# A helical minibinder against a translational machinery component

The starting design is a 71-residue minibinder that lays two helices across the strands and loops of its target, a translational machinery component from Agaricomycetidae.

Target: MYHLHCHSSRNNTITTFTRPNGTPIAWFSGGSCGFKKGNRASYEAGYQCAVRMFERIEKEVESNGKLELQLVFKGFGQGRDALHKAIMTTEGEFVRPLVKTIVDKTPIKIGGTRSPKARRL

Starting design: HSPEEEYAREVLGIVMSVFREIYETARQAGASPELKRELIDTHAGMVEEMADKKTAREFRRMAREHVRRHQ

Structure prediction before any mutation:
């Protein structure tokens, strides 16, 4: 299971493509895609990071055969929504069938000093 | 602090977050010391490109500590 990580914050989006053992294959950021300052975390920057990564994933499949992909999201910056959109459009047509699972690793803080128990009805 | 310094701190934080996630996957898969070093070098390169060499040096310090604590 290969991994596509999308870490998004207020000021940045980073996409990282890794082998099952964690070895990095490629990464892109808003800055590496040519966006400056306040635009590095924009929806457009996130979308371009996704598209460039999709091209790299396609190249990997051409070189090394089919793969299974897990999407790993962390953070709630605009890049998260941009990658979701990119997967569902023509730009993501090749990558979409490779995606087998999606996970969210965003840390969640609730209230500070105590973790309330989830309630079931 | 200046906008440049605030941005550098944010880069450090997000790349450290990326590193921790990828490192945990690699650790669970039995990563060699060589792979652990490669992960640090790769992510430090990201920090250097996104911010500067000073910030990348701080990233290396933090990442080495993380690896030491999470063998």
């Amino acid at each position: 299971m290969y991994h596509l990580h999308c870490h998004s914050s207020r000021n940045n989006t980073i996409t990282t493509f890794t082998r099952p053992n964690g070895t990095p294959i490629a990464w892109f950021s808003g800055g590496s895609c040519g966006f400056k300052k306040g635009n590095r975390a924009s929806y457009e920057a996130g979308y371009q990071c996704a598209v460039r990564m999709f091209e790299r994933i396609e190249k990997e499949v051409e070189s090394n055969g089919k793969l299974e992909l897990q999407l790993v999201f962390k953070g709630f910056g605009q890049g998260r929504d941009a990658l979701h959109k990119a997967i569902m459009t023509t730009e993501g047509e090749f990558v979409r069938p490779l995606v087998k699972t999606i996970v969210d690793k965003t840390p969640i803080k609730i209230g500070g000093t105590r973790s309330p128990k989830a309630r079931r009805l | 602090h200046s906008p440049e310094e605030e941005y550098a701190r944010e880069v450090l934080g997000i790349v450290m977050s990326v590193f921790r996630e990828i490192y945990e996957t690699a650790r669970q898969a039995g990563a060699s010391p060589e792979l652990k070093r490669e992960l640090i070098d790769t992510h430090a390169g990201m920090v250097e490109e996104m911010a500067d060499k000073k910030t990348a040096r701080e990233f290396r310090r933090m990442a080495r500590e993380h690896v030491r604590r999470h063998q």

Helix 1 runs from the target's S9–N12 loop across the strands bearing H7, I14 and K74. Helix 2 covers target P24, W27 and S29. Every structure and binding effect here comes from a computational prediction, and nothing is measured.

## Acidic side chains on both helices

Trial 1 makes the replacement E10D, shortening a glutamate that hydrogen-bonds to target S9 and N12 and rests against N11. Predicted binding is about the same. Aspartate keeps those contacts, so the shorter acid apparently reaches far enough. The starting design remains the current lead.

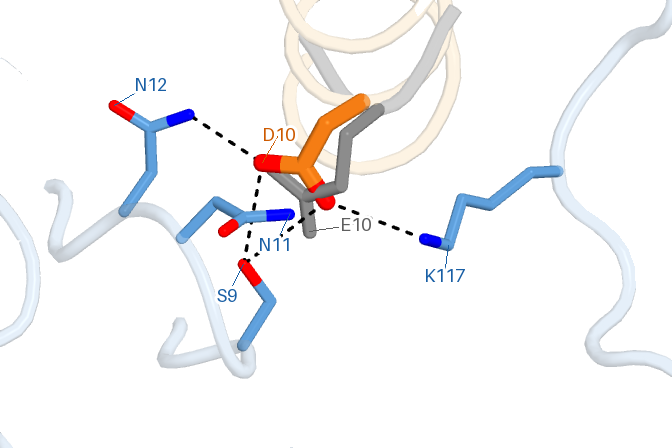
E10D near target S9, N11 and N12, with the old side chain gray, the new one orange and target residues blue. These views use one predicted model apiece and draw its polar contacts as dashes; the text follows the consensus of the predictions, so the two can differ.

Trial 2, E49S, trims a side chain lying against target W27. Again the prediction hardly moves, and E49 stays. Serine still touches W27, suggesting that this contact needs no charge.

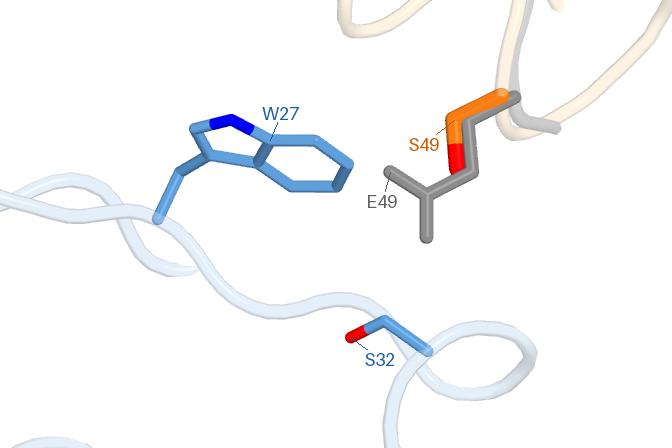
E49S beside target W27 and S32.

In trial 3, E21D shortens a residue that contacts target V72 and forms a salt bridge with K105. The variant is predicted to bind better and becomes the current lead. Aspartate pairs with target K74 instead and hydrogen-bonds to H7, so its shorter reach probably suits these partners.

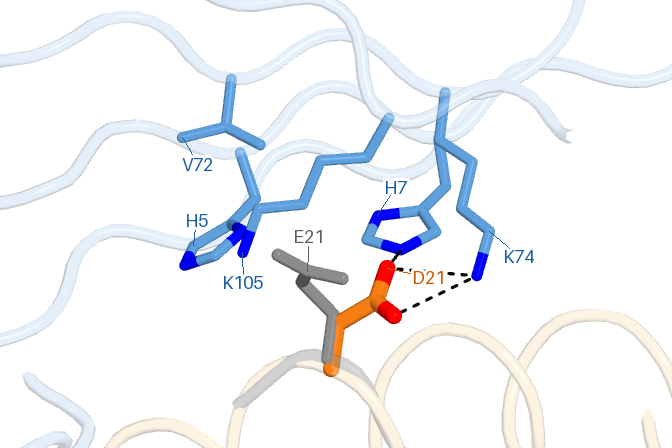
E21D among target H7, V72, K74 and K105.

## The packing surfaces

Trial 4 combines Y7W and V18F. The tyrosine hydrogen-bonds to target N12 and leans on R40, while the valine sits on target H7 and I14. The pair is predicted to bind far worse and is dropped. The binder cannot be placed reliably. The larger rings may crowd the interface, but neither can be blamed individually.

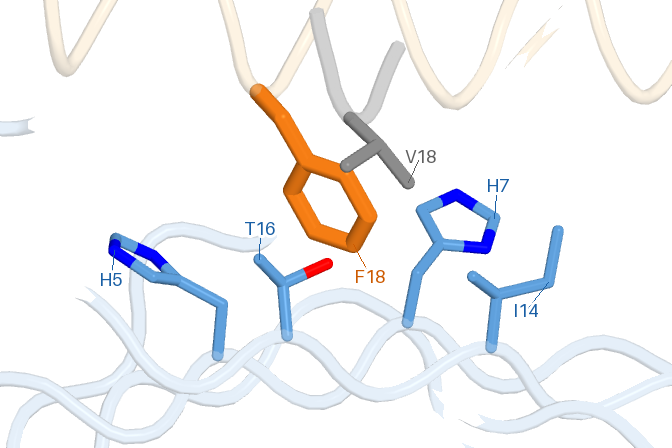
V18F, one of the two replacements, near target H5, H7, I14 and T16.

Trial 5 tries M46L where methionine covers target I14 and W27. Binding is predicted to be worse, so M46 stays. Leucine touches the same residues and binder E10 even gains a hydrogen bond, leaving the loss unexplained by the contacts.

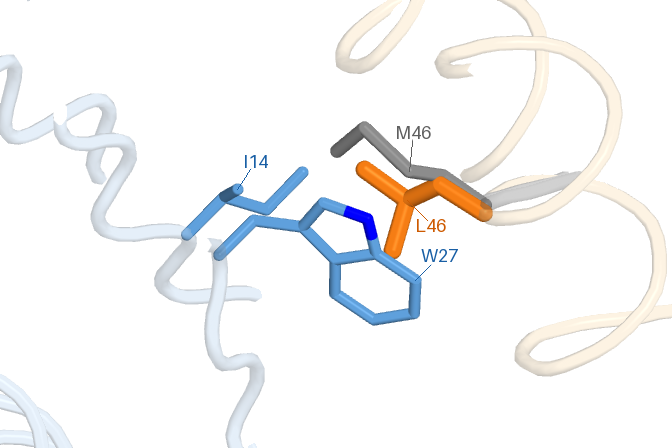
M46L against target I14 and W27.

Trial 6 pairs A26N with T42L. The alanine grazes target N21 and G22, and the threonine rests on target P24. This design is predicted to bind far worse and is set aside. No dependable bound arrangement emerges. Space along this loop may be tight, though either replacement could be responsible.

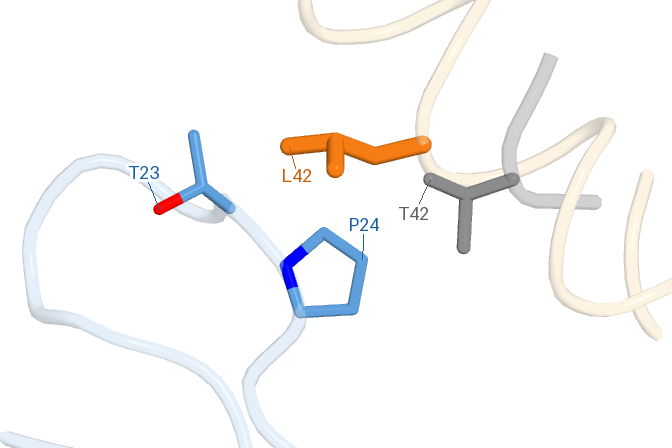
T42L, one of the two replacements, beside target T23 and P24.

## Helix 1 along the loop and strands

Trial 7 repeats E10D, now alongside D21, with the glutamate still engaging target S9, N11 and N12. It is predicted to bind about equally well, and E10 stays. Aspartate preserves those contacts, while binder I14 picks up target S8 and binder L35 loses target T23.

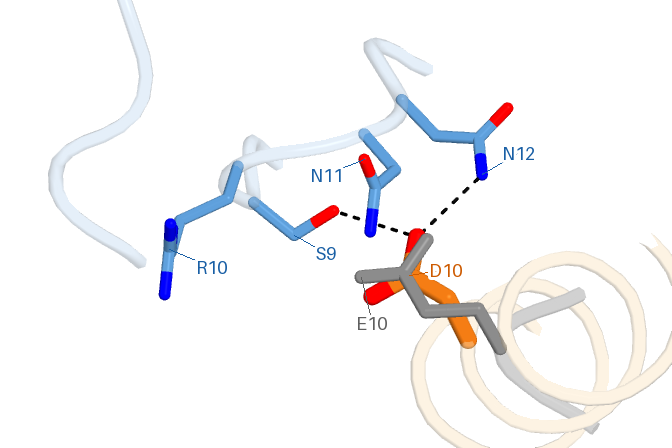
E10D at the target loop of S9, R10, N11 and N12.

Trial 8, S17A, removes a hydroxyl that hydrogen-bonds to target K74. The result is predicted to bind worse and is not kept. Alanine only brushes target H7 and K74, so the missing polar partner for the lysine is the likely cost.

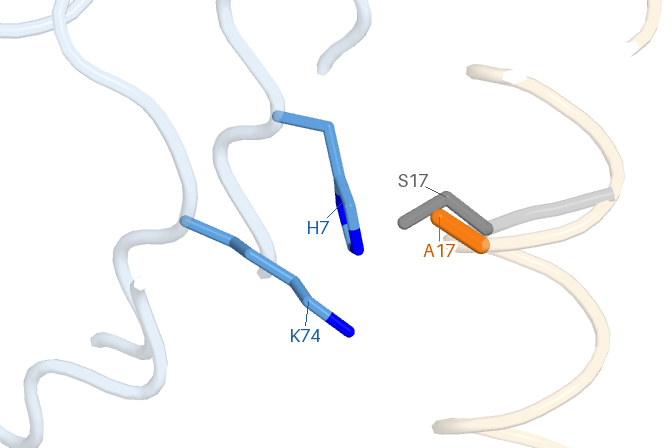
S17A near target H7 and K74.

Trial 9 introduces I14L and V18H. Both original residues contact target H7 and I14, and the binder's isoleucine also meets target N12. Predicted to bind far better, this design becomes the current lead.

Leucine adds contacts with target S8 and S9, while histidine keeps the valine's packing and hydrogen-bonds to target H7 and T16. Binder E10 now bonds to the backbone of target R10 and N11, though some contacts disappear, including its bond to N12. Broader packing and well-matched polar groups plausibly explain the gain, but this trial cannot divide the credit.

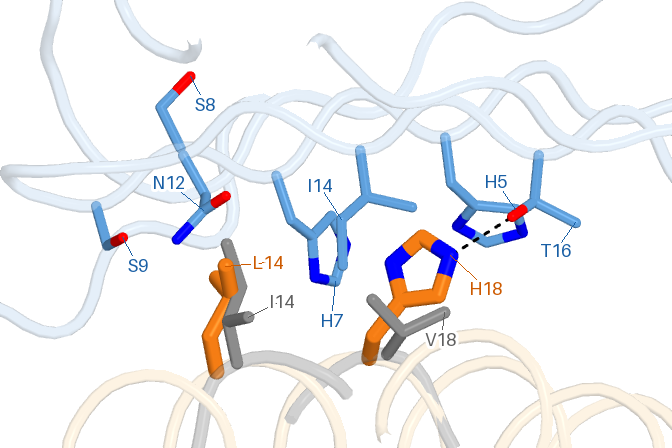
I14L and V18H over target H7, S8, S9, N12, I14 and T16.

## Polar contacts around the center

Trial 10 makes E10H and E49L. In the current lead, E10 grips the target's S9–N11 stretch, while E49 touches target W27 and G31 and hydrogen-bonds to S29 and the S32 backbone. The prediction is for worse binding, so both glutamates stay. Histidine scarcely reaches target N11, and leucine offers only packing against W27 and S32. Lost hydrogen bonds at either site could account for this.

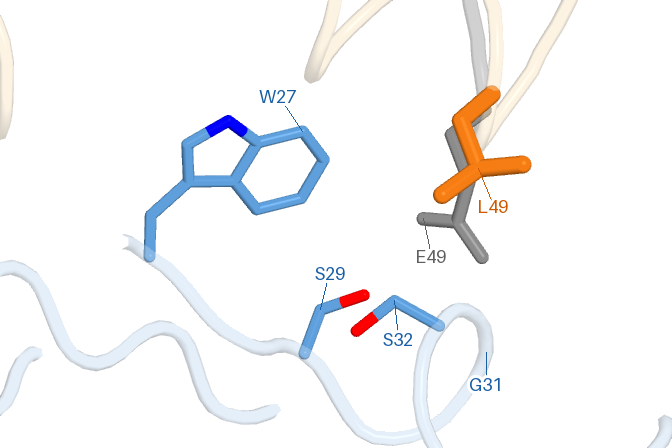
E49L, one of the two replacements, near target W27, S29, G31 and S32.

Trial 11, S17D, puts an acid where serine hydrogen-bonds to target K74. Predicted binding is essentially unchanged, and S17 stays. Aspartate forms a salt bridge with the lysine, suggesting that either kind of polar partner will do.

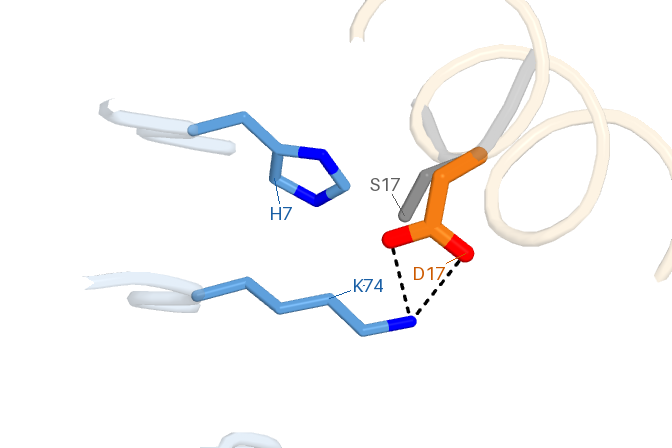
S17D beside target H7 and K74.

With E38F, trial 12 alters a residue resting on target P24. The design is predicted to bind much as before and is not adopted. Phenylalanine meets the same proline and seems to gain nothing from its ring.

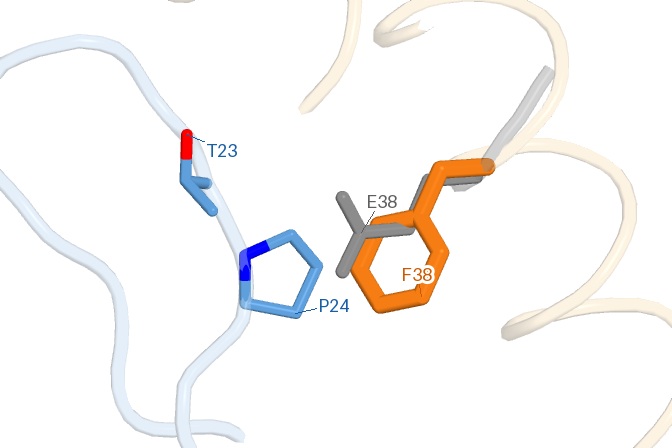
E38F near target T23 and P24.

## Helix 1 from its middle to its N-terminus

Trial 13 is L14S, at the leucine spanning target H7, S8, S9, N12 and I14. It is predicted to bind worse, so the current lead stands. Serine hydrogen-bonds to target N12, which probably cannot repay the lost packing. Binder E10 also loses part of its hold on the loop.

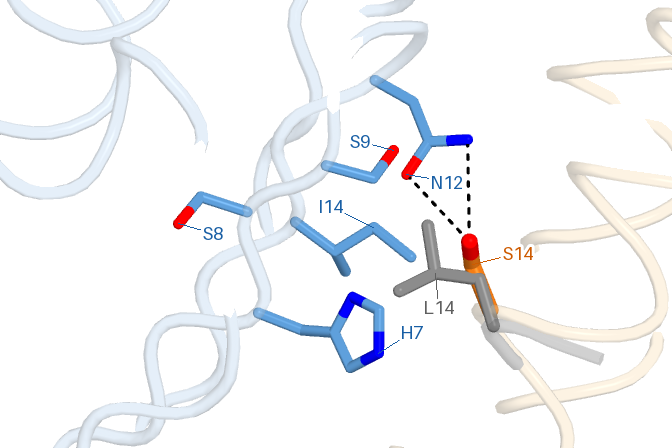
L14S among target H7, S8, S9, N12 and I14.

Trial 14 tries L14T at the same broadly packed leucine. This too is predicted to bind worse, and L14 stays. Threonine touches only target H7, and binder H18 loses its hydrogen bond to that residue. Both small polar replacements appear to underfill the site.

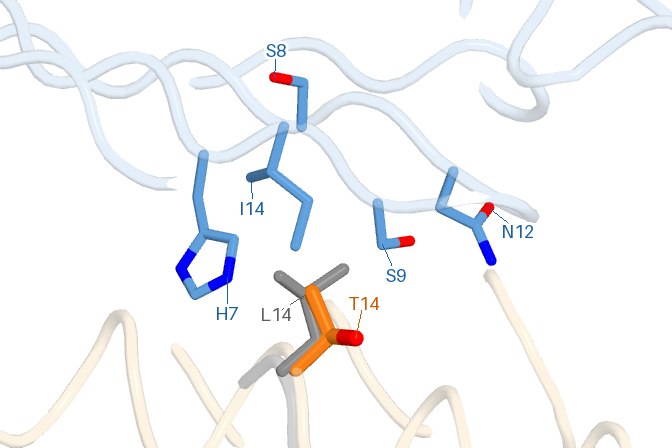
L14T among target H7, S8, S9, N12 and I14.

Trial 15 joins P3E with H18L. The proline has no lasting target contact, whereas the histidine bonds to target H7 and T16 and touches I14. Binding is predicted to be far worse, and neither is kept. The glutamate finds a salt bridge with target K37, but leucine lies against target H5, H7 and I14 without hydrogen bonds. Losing those bonds may matter, although P3E could contribute too.

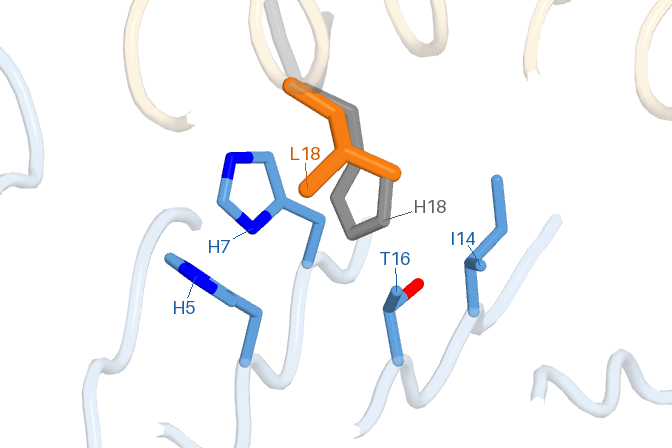
H18L, one of the two replacements, over target H5, H7, I14 and T16.

Trial 16, Y7N, shrinks a residue that touches target N11 and K37 and hydrogen-bonds to N12 and R40. The variant is predicted to bind better and takes over as the current lead. Asparagine keeps only the N12 bond. Meanwhile, binder E10 trades its bond to the target R10 backbone for bonds to the N12 side chain and backbone. A smaller neighbor may let the glutamate settle more snugly into the loop.

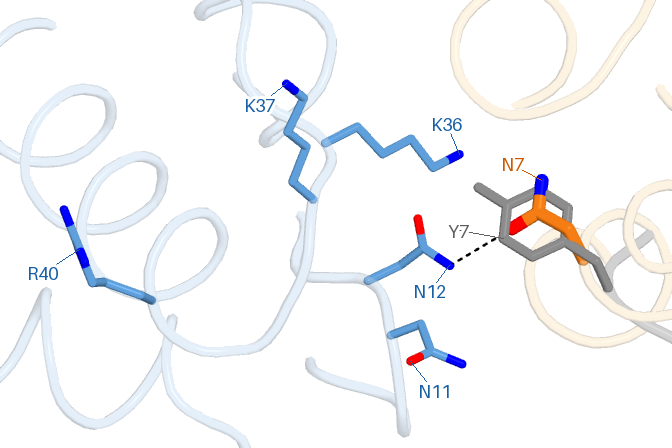
Y7N near target N11, N12, K37 and R40.

## Either side of target I14

Trial 17 makes M50F where methionine contacts target N12 and S29. It is predicted to bind far worse, so M50 stays. Phenylalanine keeps S29 but exchanges N12 for target I14. That shift alone hardly explains so large a loss, though a rigid ring may fit poorly where a flexible chain can adapt.

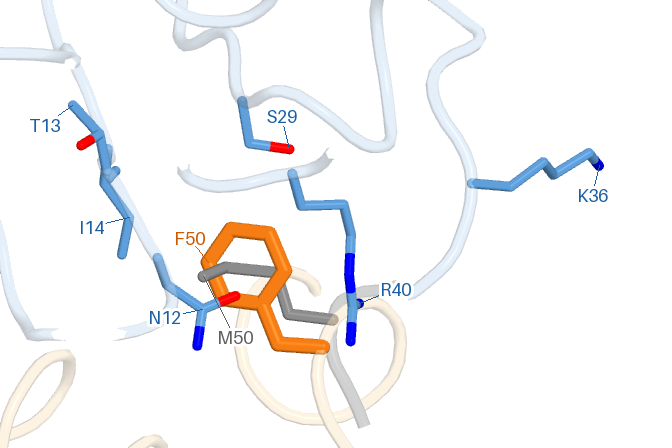
M50F near target N12, I14 and S29.

Trial 18 tests H18L alone, replacing the histidine bonded to target H7 and T16. The design is predicted to bind worse and is dropped. Leucine retains contact with target H5, H7 and I14 but loses T16 and the hydrogen bonds, supporting the idea that histidine supplies more than bulk.

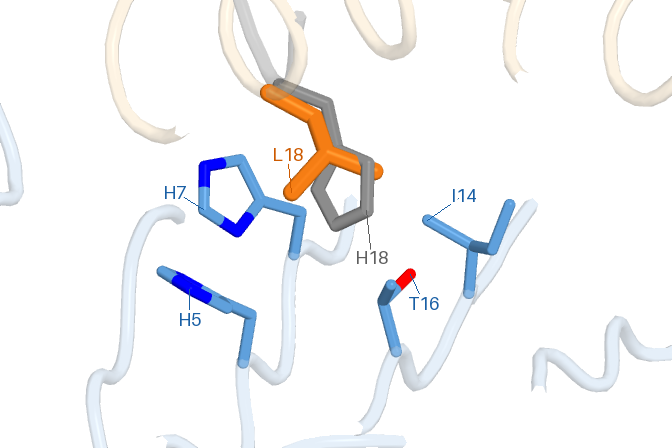
H18L against target H5, H7, I14 and T16.

## The whole interface

The best design overall comes from trial 16. It carries Y7N, I14L, V18H and E21D, has a confidently modelled interface, and is predicted to bind far better than the start.

Final design: HSPEEENAREVLGLVMSHFRDIYETARQAGASPELKRELIDTHAGMVEEMADKKTAREFRRMAREHVRRHQ

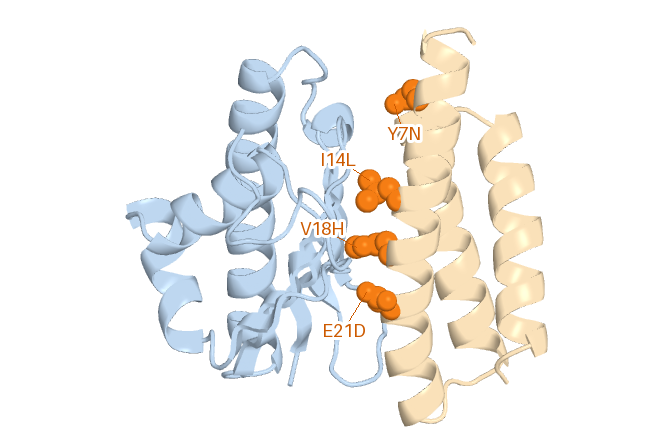
The final complex, with the target pale blue, the binder pale orange and side chains that differ from the start as orange spheres.

On binder helix 1, the predictions favor leucine at 14 for broad packing, histidine at 18 for hydrogen bonds to target H7 and T16, and a short acid at 21 facing target K74. That lysine also appears to want a polar partner at binder position 17, either serine or aspartate. At the target's S9–N12 loop, they favor a compact asparagine at binder position 7 beside an acid at 10.

On helix 2, they favor keeping methionine at 46 and 50, while phenylalanine at 38 and, in the starting design, serine at 49 make little difference. They argue against small polar residues at 14, alanine at 17, leucine at 18 or 46, and especially phenylalanine at 50. Y7W with V18F, A26N with T42L, and E10H with E49L are also disfavored, but the evidence covers them only as pairs.